# A nanobody against a muconolactone Delta-isomerase family protein

The target was a muconolactone Delta-isomerase family protein from Aurantimicrobium.

Target sequence: MSEFMVISTFKPGTDMSDVMKVVEEEKLKVKELQAAGRMGQIFLAVPQGKVFINLDAEDAVAAEAAVKELPMSAWWDLEVFTLSGKA

Starting nanobody, numbered sequentially along the chain: QVQLQESGGGLVQAGGSLRLSCAASGRTIDILIRGWYRQAPGKERELVATINLLGGRKYADSVRGRFTIARDNAKNTVYLQMNSLNPEDTAVYYCNATTLDLQEMEPYSYWGQGTQVTVSS

A model of the two together, with the target as the first chain:
């Protein structure tokens, strides 16, 4: 298991009213993944349209797949970073 | 908590222009969508225009091409430029902000007190 940060950026032209329709489903899935120990903290950079998601996964492909379980990922471009550690 | 204050309403002749402003204060970093709505006497409040955090804009069909919504993030202010006004645009105009509570992931909606726009023929 390794630690990852996935940076999720809302695609240009995203209709935020469509995103708001899945907020309850997103909330439930986030809680599920956190309870399973697969997802850590999530940081929102609302002014920049970005979501930073901490994950523990076997590899980068698994980290990306976990983020894609979230309903809002339909509107995201993802970047996956392997973390060397915490300062 | 977000507080909204509209300004810029008034009386204008048909064919004229008016610019409304909506200043936001409080916890504005959580605002996902800013908008303008209007309500004429005896009618229901209707959407006029929105702008989201990504700059995407939406307009009611009745105002498309005549009204423009714009945002100044440095001033936490949203504007509605209204051109080619006609008497049917007469209404109280309300600004709105939709936020998402980050801890509970709950949406909230905030409204200004409204500003009167009157278009005379």
């Amino acid at each position: 298991m390794s630690e990852f940060m996935v940076i999720s950026t809302f695609k240009p032209g995203t209709d935020m009213s469509d995103v708001m329709k899945v907020v309850e489903e997103e909330k439930l899935k986030v809680k599920e993944l956190q309870a399973a120990g697969r997802m850590g903290q999530i940081f929102l950079a609302v002014p920049q349209g970005k979501v930073f998601i901490n994950l523990d996964a076997e590899d980068a492909v698994a980290a990306e797949a976990a983020v894609k379980e979230l309903p809002m990922s339909a509107w995201w471009d993802l970047e996956v970073f392997t973390l060397s550690g915490k300062a | 908590q977000v507080q909204l204050q509209e300004s810029g309403g008034g009386l204008v002749q048909a064919g004229g222009s008016l610019r409304l402003s909506c200043a936001a204060s409080g916890r504005t970093i959580d605002i996902l969508i800013r908008g303008w709505y209007r309500q004429a006497p005896g009618k229901e409040r209707e959407l006029v225009a929105t702008i989201n955090l990504l700059g995407g804009r939406k307009y009611a069909d009745s105002v498309r091409g005549r009204f423009t919504i714009a945002r100044d993030n440095a001033k936490n202010t949203v504007y509605l430029q209204m051109n080619s006004l006609n008497p049917e645009d007469t209404a109280v105009y309300y600004c709105n902000a939709t936020t998402l509570d980050l801890q509970e992931m709950e949406p909230y909606s905030y409204w200004g007190q409204g500003t009167q726009v009157t278009v005379s023929s």

All structures and binding effects here are model predictions, and experiments might tell a different story.

## Around Met20 and Phe10

We began with two replacements in the nanobody, Leu32 to Gly in CDR1 and Thr98 to Asp in CDR3. Leu32 lay against the target's Met20 and Val46, while Thr98 only grazed Met20. The variant ranked lower than the start and could not be placed reliably on the target. Removing a hydrophobic side chain or bringing a charge near methionine could each have been costly.

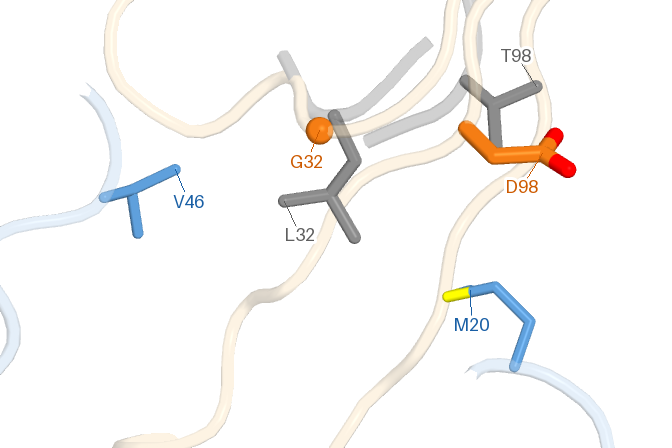
Leu32 to Gly and Thr98 to Asp near the target's Met20 and Val46, with old side chains gray, new ones orange and target residues blue. Dashes in these pictures mark polar contacts in a single prediction; some don't hold up in repeat predictions, and the text doesn't count them.

Next came Leu54 to Val in CDR2, where the leucine rested on the target's Phe10. Predicted binding was weaker, again without a trustworthy pose. Valine is shorter and branches closer to the backbone, so it may have fallen short of the ring.

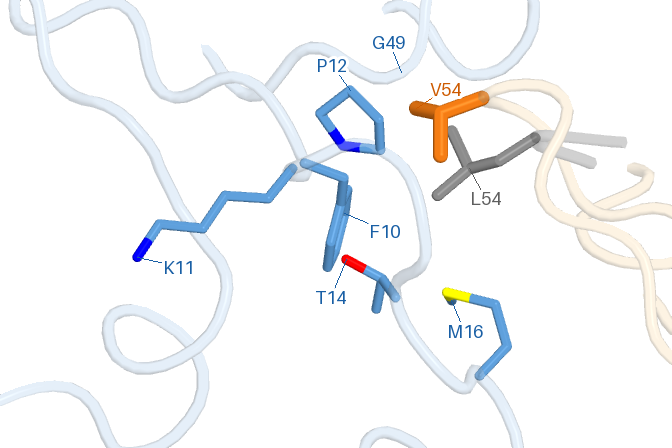
Leu54 to Val, with the target's Phe10, Thr14 and Met16.

## The Asp15 loop, the Lys27 helix and Pro47

One variant combined Gly56 to Lys in CDR2 with Met105 to Tyr in CDR3. Gly56 had no lasting contact, and Met105 lay along the target's helix at Glu26 and Lys27. The pair was predicted to bind better and became the working design. Lys56 reached the target's Gly13 and Asp15, Tyr105 added Val23 to the helix contacts, and the nanobody's Leu32 traded Met20 and Val46 for Met16. A positive charge near Asp15 and a broad ring on the helix were both plausible gains, but neither was tested alone.

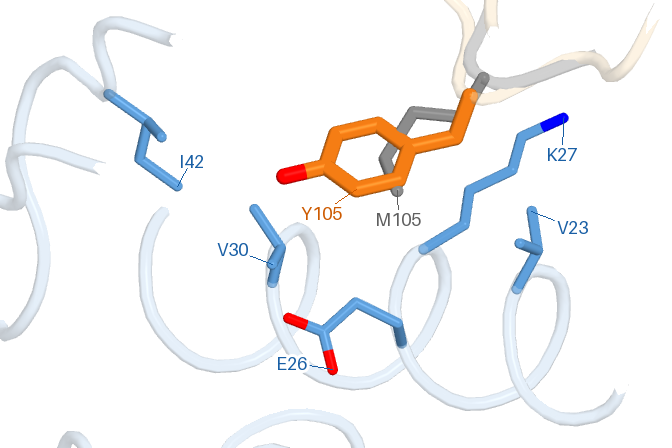
Met105 to Tyr, with the target's Val23, Glu26 and Lys27.

In CDR1, Ile29 sat against the target's Pro47. What did Ile29 to Met do? It ranked far lower, and no dependable pose emerged. The longer, more flexible chain may have been hard to accommodate beside the proline.

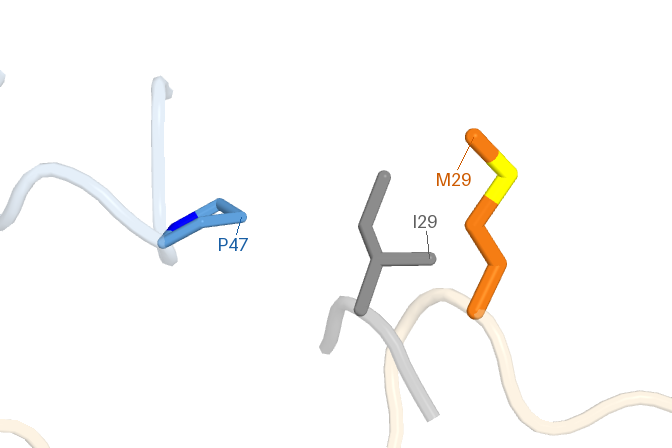
Ile29 to Met near the target's Pro47, with the variant overlaid on the earlier design's pose.

Ile29 to Phe put a ring in place of that same isoleucine at Pro47. Predicted binding was far weaker, and the placement was again uncertain. Aromatic rings often stack well on proline, but this position seemed to have little room for a larger residue.

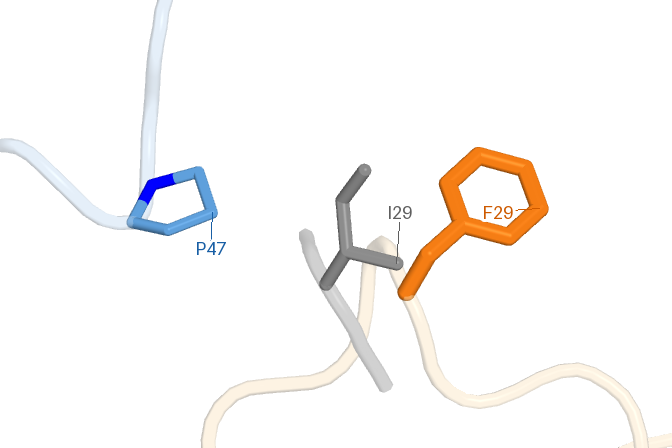
Ile29 to Phe near the target's Pro47, with the variant overlaid on the earlier design's pose.

Back in CDR2, we came to Asn52 to Asp. The asparagine hydrogen-bonded to the backbone of the target's Thr14 and leaned on Met16. This variant ranked higher and was carried forward. Asp52 still touched Met16 and now hydrogen-bonded to that residue's backbone instead. The nanobody's Leu54 gained Met16, Leu32 shifted from Met16 to Val46, Leu53 lost Val46, and Lys56 lost Gly13. A carboxylate is a good acceptor for a backbone NH near the start of a helix, where Met16 sits, and that may have outweighed the like charge of the target's nearby Asp15.

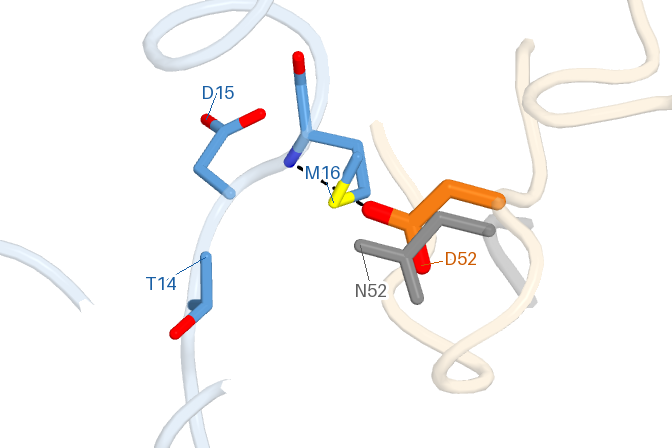
Asn52 to Asp, with the target's Thr14, Asp15 and Met16.

## Val23, Val46 and their surroundings

Pro107 in CDR3 made only light contact with the target's Met20 and Val23. With Pro107 to Trp, the nanobody was predicted to bind worse. Tryptophan pressed more fully against both residues, so the contacts did not explain the loss. Its bulk may have strained the loop.

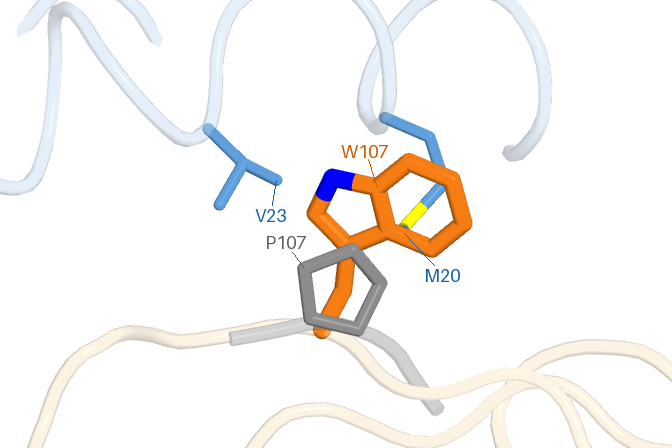
Pro107 to Trp, with the target's Met20 and Val23.

Asp30 to Glu lengthened a CDR1 side chain that just brushed the target's Val46. Predicted binding was about the same, and the working design kept Asp30. Glutamate made the same faint contact, while the nanobody's Leu53 regained Val46. Position 30 seemed too peripheral for the extra length to matter.

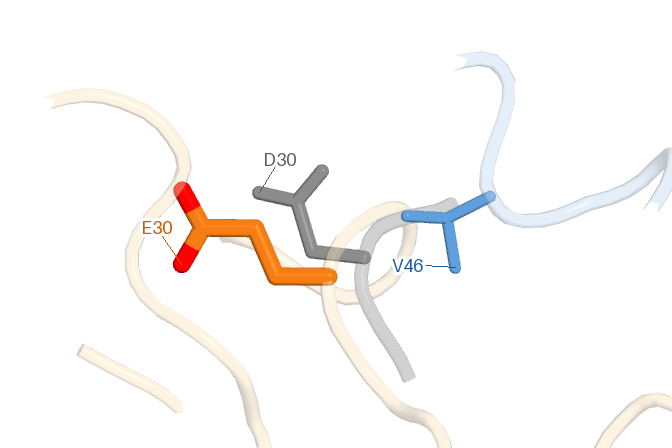
Asp30 to Glu, with the target's Val46.

Then came Leu53 to Tyr, at a CDR2 position resting on the target's Met16. The variant ranked lower. Tyrosine kept Met16 and also reached Val46 and Gly49, but covering more surface did not help. Perhaps the ring crowded this spot.

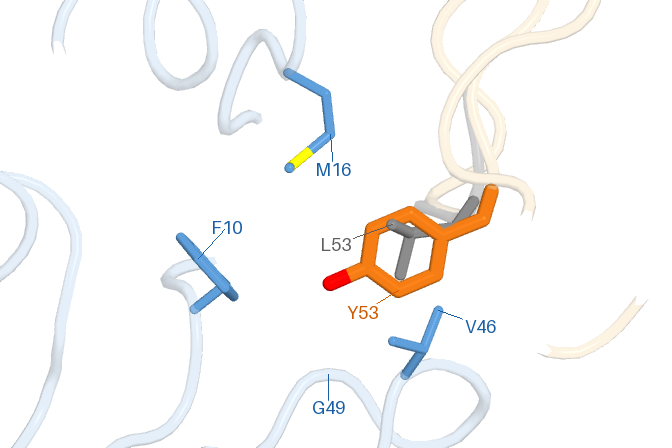
Leu53 to Tyr, with the target's Met16, Val46 and Gly49.

The next variant paired Lys58 to Tyr in CDR2 with Pro107 to Gly. Lys58 lay against the target's Asp15, formed a salt bridge with it and hydrogen-bonded to Ser17, whereas Pro107 skimmed Met20 and Val23. Together they were predicted to bind far worse. Tyr58 found no consistent partner, and Gly107 kept only the light contacts. The nanobody's Leu54 lost Met16, although Leu32 gained it and Thr98 gained Met20. Losing the lysine's polar interactions was a likely cause, but glycine could also have loosened CDR3.

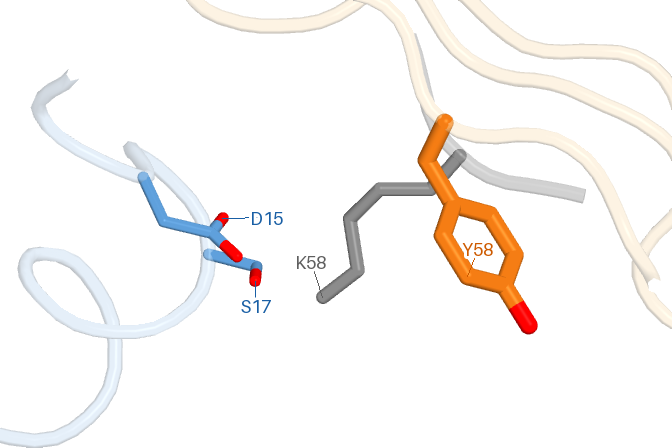
Lys58 to Tyr, with the target's Asp15 and Ser17.

## Leu44 and the surface around Met16

Leu102 to Ala shortened a CDR3 residue that met the target's Leu44, on a strand. Predicted binding was stronger, and Ala102 joined the working design. Alanine still touched Leu44, so the contacts offered no clear explanation. A methyl group may have been enough here, and easier to fit.

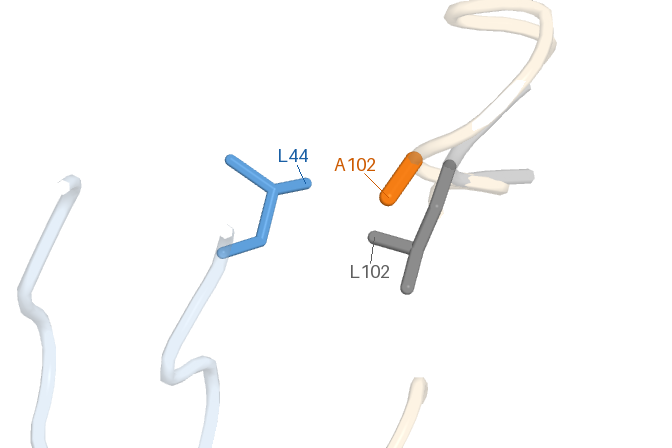
Leu102 to Ala, with the target's Leu44.

Asp52 to Val and Lys56 to Tyr were then made together. Asp52 touched the target's Met16 and hydrogen-bonded to its backbone, and Lys56 lay against Asp15. The variant ranked far lower, with no reliable binding arrangement. Valine's side chain cannot hydrogen-bond, and tyrosine offers Asp15 no positive charge. Either loss might have been responsible.

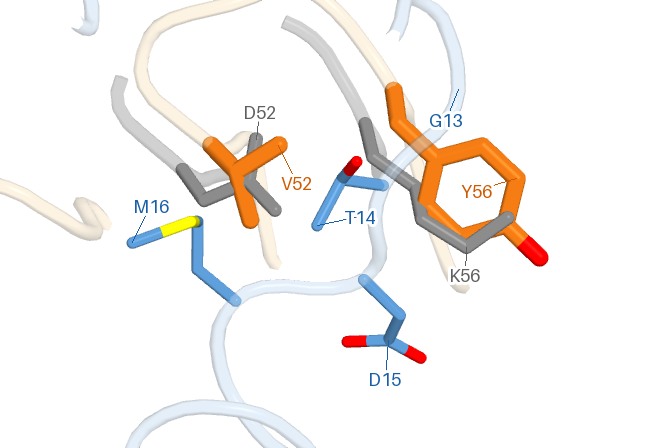
Asp52 to Val and Lys56 to Tyr, with the target's Gly13, Thr14, Asp15 and Met16.

Leu53 to Phe returned us to the leucine that rested on the target's Met16. It was predicted to bind worse. The ring spread across Phe10, Met16, Val46 and Gly49, but the nanobody's Leu32 lost Met20 and Ile33 lost Ser17. Its Glu106 also moved away from the like charge of the target's Glu24. As with tyrosine, a ring seemed too bulky, here perhaps nudging its neighbors out of place.

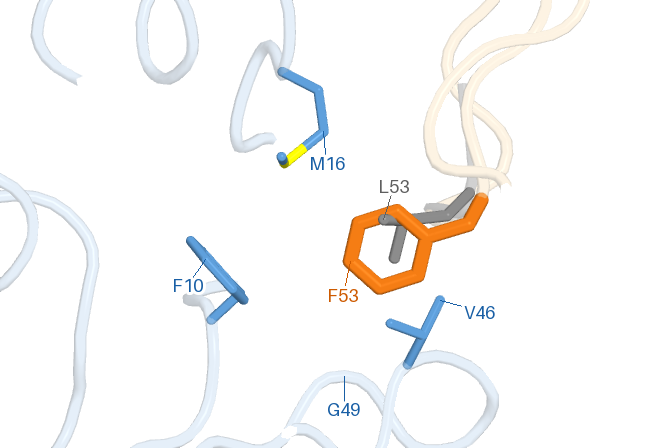
Leu53 to Phe, with the target's Phe10, Met16, Val46 and Gly49.

Leu53 to Asn exchanged that leucine at Met16 for a polar residue of similar size. This one ranked higher and became the working design. Asn53 gave up Met16 and hydrogen-bonded to the backbone of the target's Val46. The site apparently valued a well-placed polar partner over more hydrophobic contact.

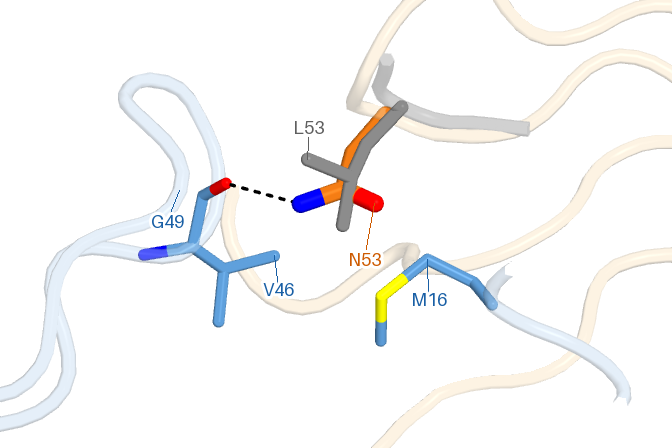
Leu53 to Asn, with the target's Met16, Val46 and Gly49.

Asn53 to Ala then trimmed the residue bonded to the Val46 backbone. Predicted binding was weaker. Alanine only grazed the target's Val46 and Pro47, which suggested that asparagine's advantage came from its hydrogen bond and not merely from avoiding bulk.

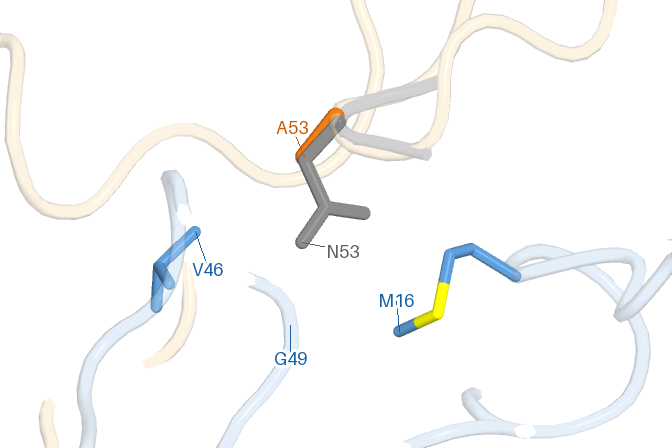
Asn53 to Ala, with the target's Met16, Val46 and Gly49.

Another variant combined Asp30 to Glu with Asn53 to Leu. Asp30 brushed the target's Val46, and Asn53 bonded to its backbone. The combination ranked lower, so Asp30 and Asn53 stayed. Glu30 remained marginal, while Leu53 returned to Met16 without the hydrogen bond. Since Glu30 alone had made little difference earlier, position 53 was the likely source of the loss.

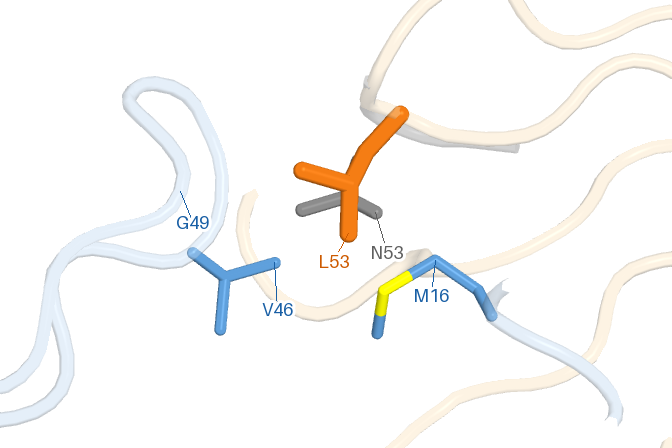
Asn53 to Leu, with the target's Met16, Val46 and Gly49.

## Pro47 and the nearby hydrophobic patches

In CDR1, Ile29 to Asp came together with Leu32 to Val. Ile29 touched the target's Pro47, and Leu32 now spanned Met16, Met20 and Val46. This variant was predicted to bind better, and both replacements were kept. Asp29 stayed against Pro47, while Val32 held the methionines and let go of Val46. No new interaction accounted for the gain, and neither replacement could take the credit alone. Given the results with methionine and phenylalanine, position 29 may have needed compactness more than hydrophobicity.

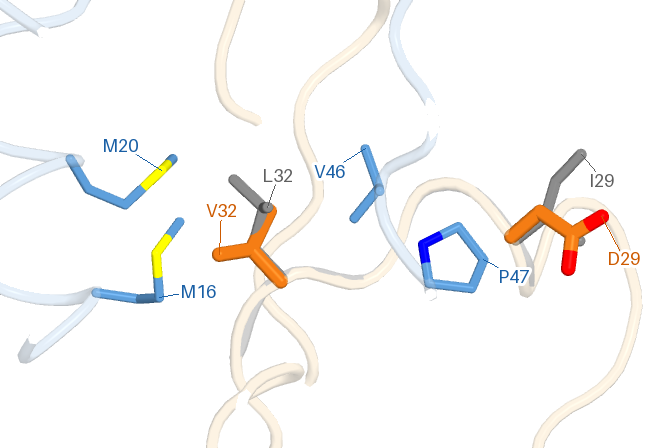
Ile29 to Asp and Leu32 to Val, with the target's Met16, Met20, Val46 and Pro47.

By this point Pro107 sat against the target's Val23. Pro107 to Leu left predicted binding essentially unchanged, and the proline was retained. Leucine reached Met20 as well as Val23. The position seemed to tolerate a medium-sized side chain better than tryptophan, without rewarding the added contact.

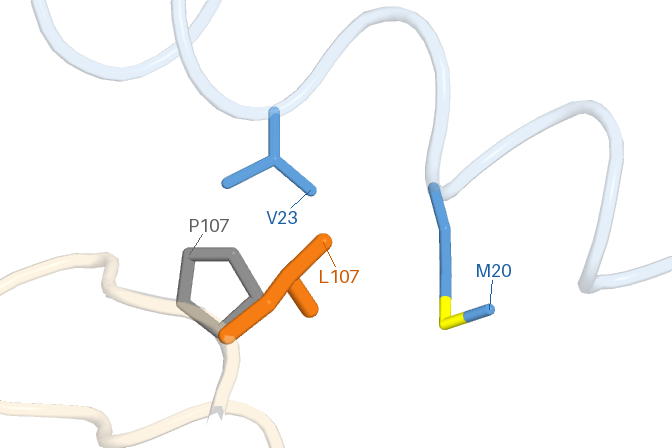
Pro107 to Leu, with the target's Met20 and Val23.

Leu54 to Arg changed a CDR2 residue now nestled among the target's Phe10, Thr14 and Met16. The variant ranked lower. Arginine kept Met16 and hydrogen-bonded to the backbone of Pro47 and Gln48, but it left Phe10 and Thr14. Taken with the valine result, this suggested that leucine's particular reach and shape suited the patch, and that new hydrogen bonds did not make up for leaving it.

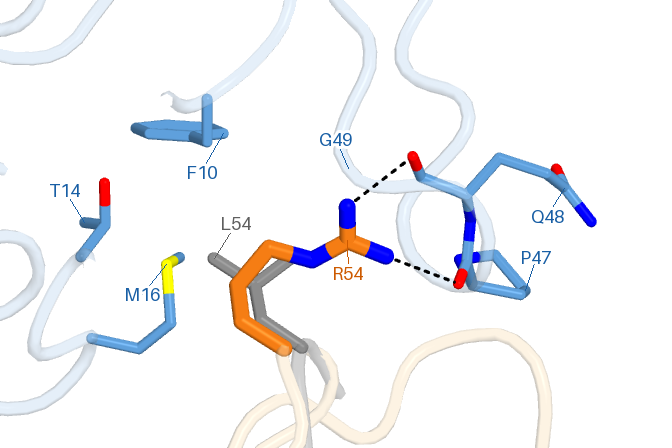
Leu54 to Arg, with the target's Phe10, Thr14, Met16, Pro47 and Gln48.

## The whole interface

The best design was the one that emerged from Ile29 to Asp and Leu32 to Val. It also carried Asp52, Asn53, Lys56, Ala102 and Tyr105. It ranked far higher than the starting nanobody, and its interface was predicted with confidence.

Final sequence: QVQLQESGGGLVQAGGSLRLSCAASGRTDDIVIRGWYRQAPGKERELVATIDNLGKRKYADSVRGRFTIARDNAKNTVYLQMNSLNPEDTAVYYCNATTLDAQEYEPYSYWGQGTQVTVSS

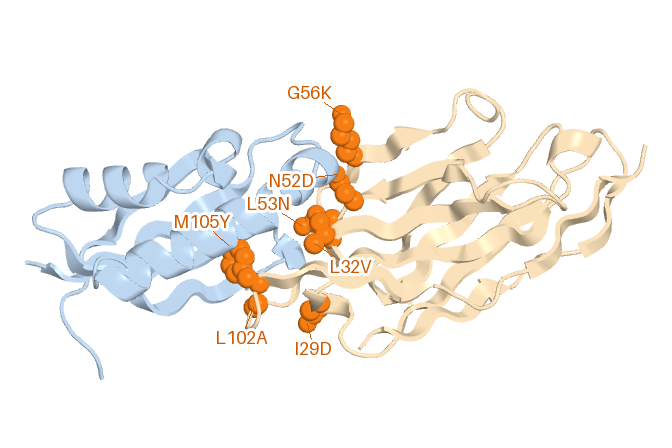
The final complex, with the target pale blue, the nanobody pale orange and side chains that differ from the start shown as orange spheres.

So what did this target want? The predictions favored moderately sized hydrophobic residues around its Met16, with the nanobody's Val32 and Ile33 on that methionine, Val32 extending to Met20, and Leu54 bridging to Phe10. Beside them, they favored short polar side chains that could bond to the target's backbone: Asp52 at Met16 and Asn53 at Val46. The best design met the target's Asp15 with Lys56 and Lys58, the latter forming a salt bridge and also bonding to Ser17, although neither lysine was tested alone.

On the CDR3 side, a small residue at position 102 was preferred against the target's Leu44. The nanobody's Leu100 and Pro107 covered Val23, Tyr105 lay along Glu26 and Lys27, and Glu106 formed a salt bridge with Lys27 despite sitting near Glu24. At the target's Pro47, a compact residue at position 29 appeared to fit best.

The predictions argued against methionine or phenylalanine at position 29, aromatic rings at 53, valine or arginine at 54, and tryptophan at 107. Variants that stripped the charged side chains facing Asp15 and Met16 also ranked far lower. Overall, the predictions favored a close fit and well-placed polar groups over simply touching more of the target.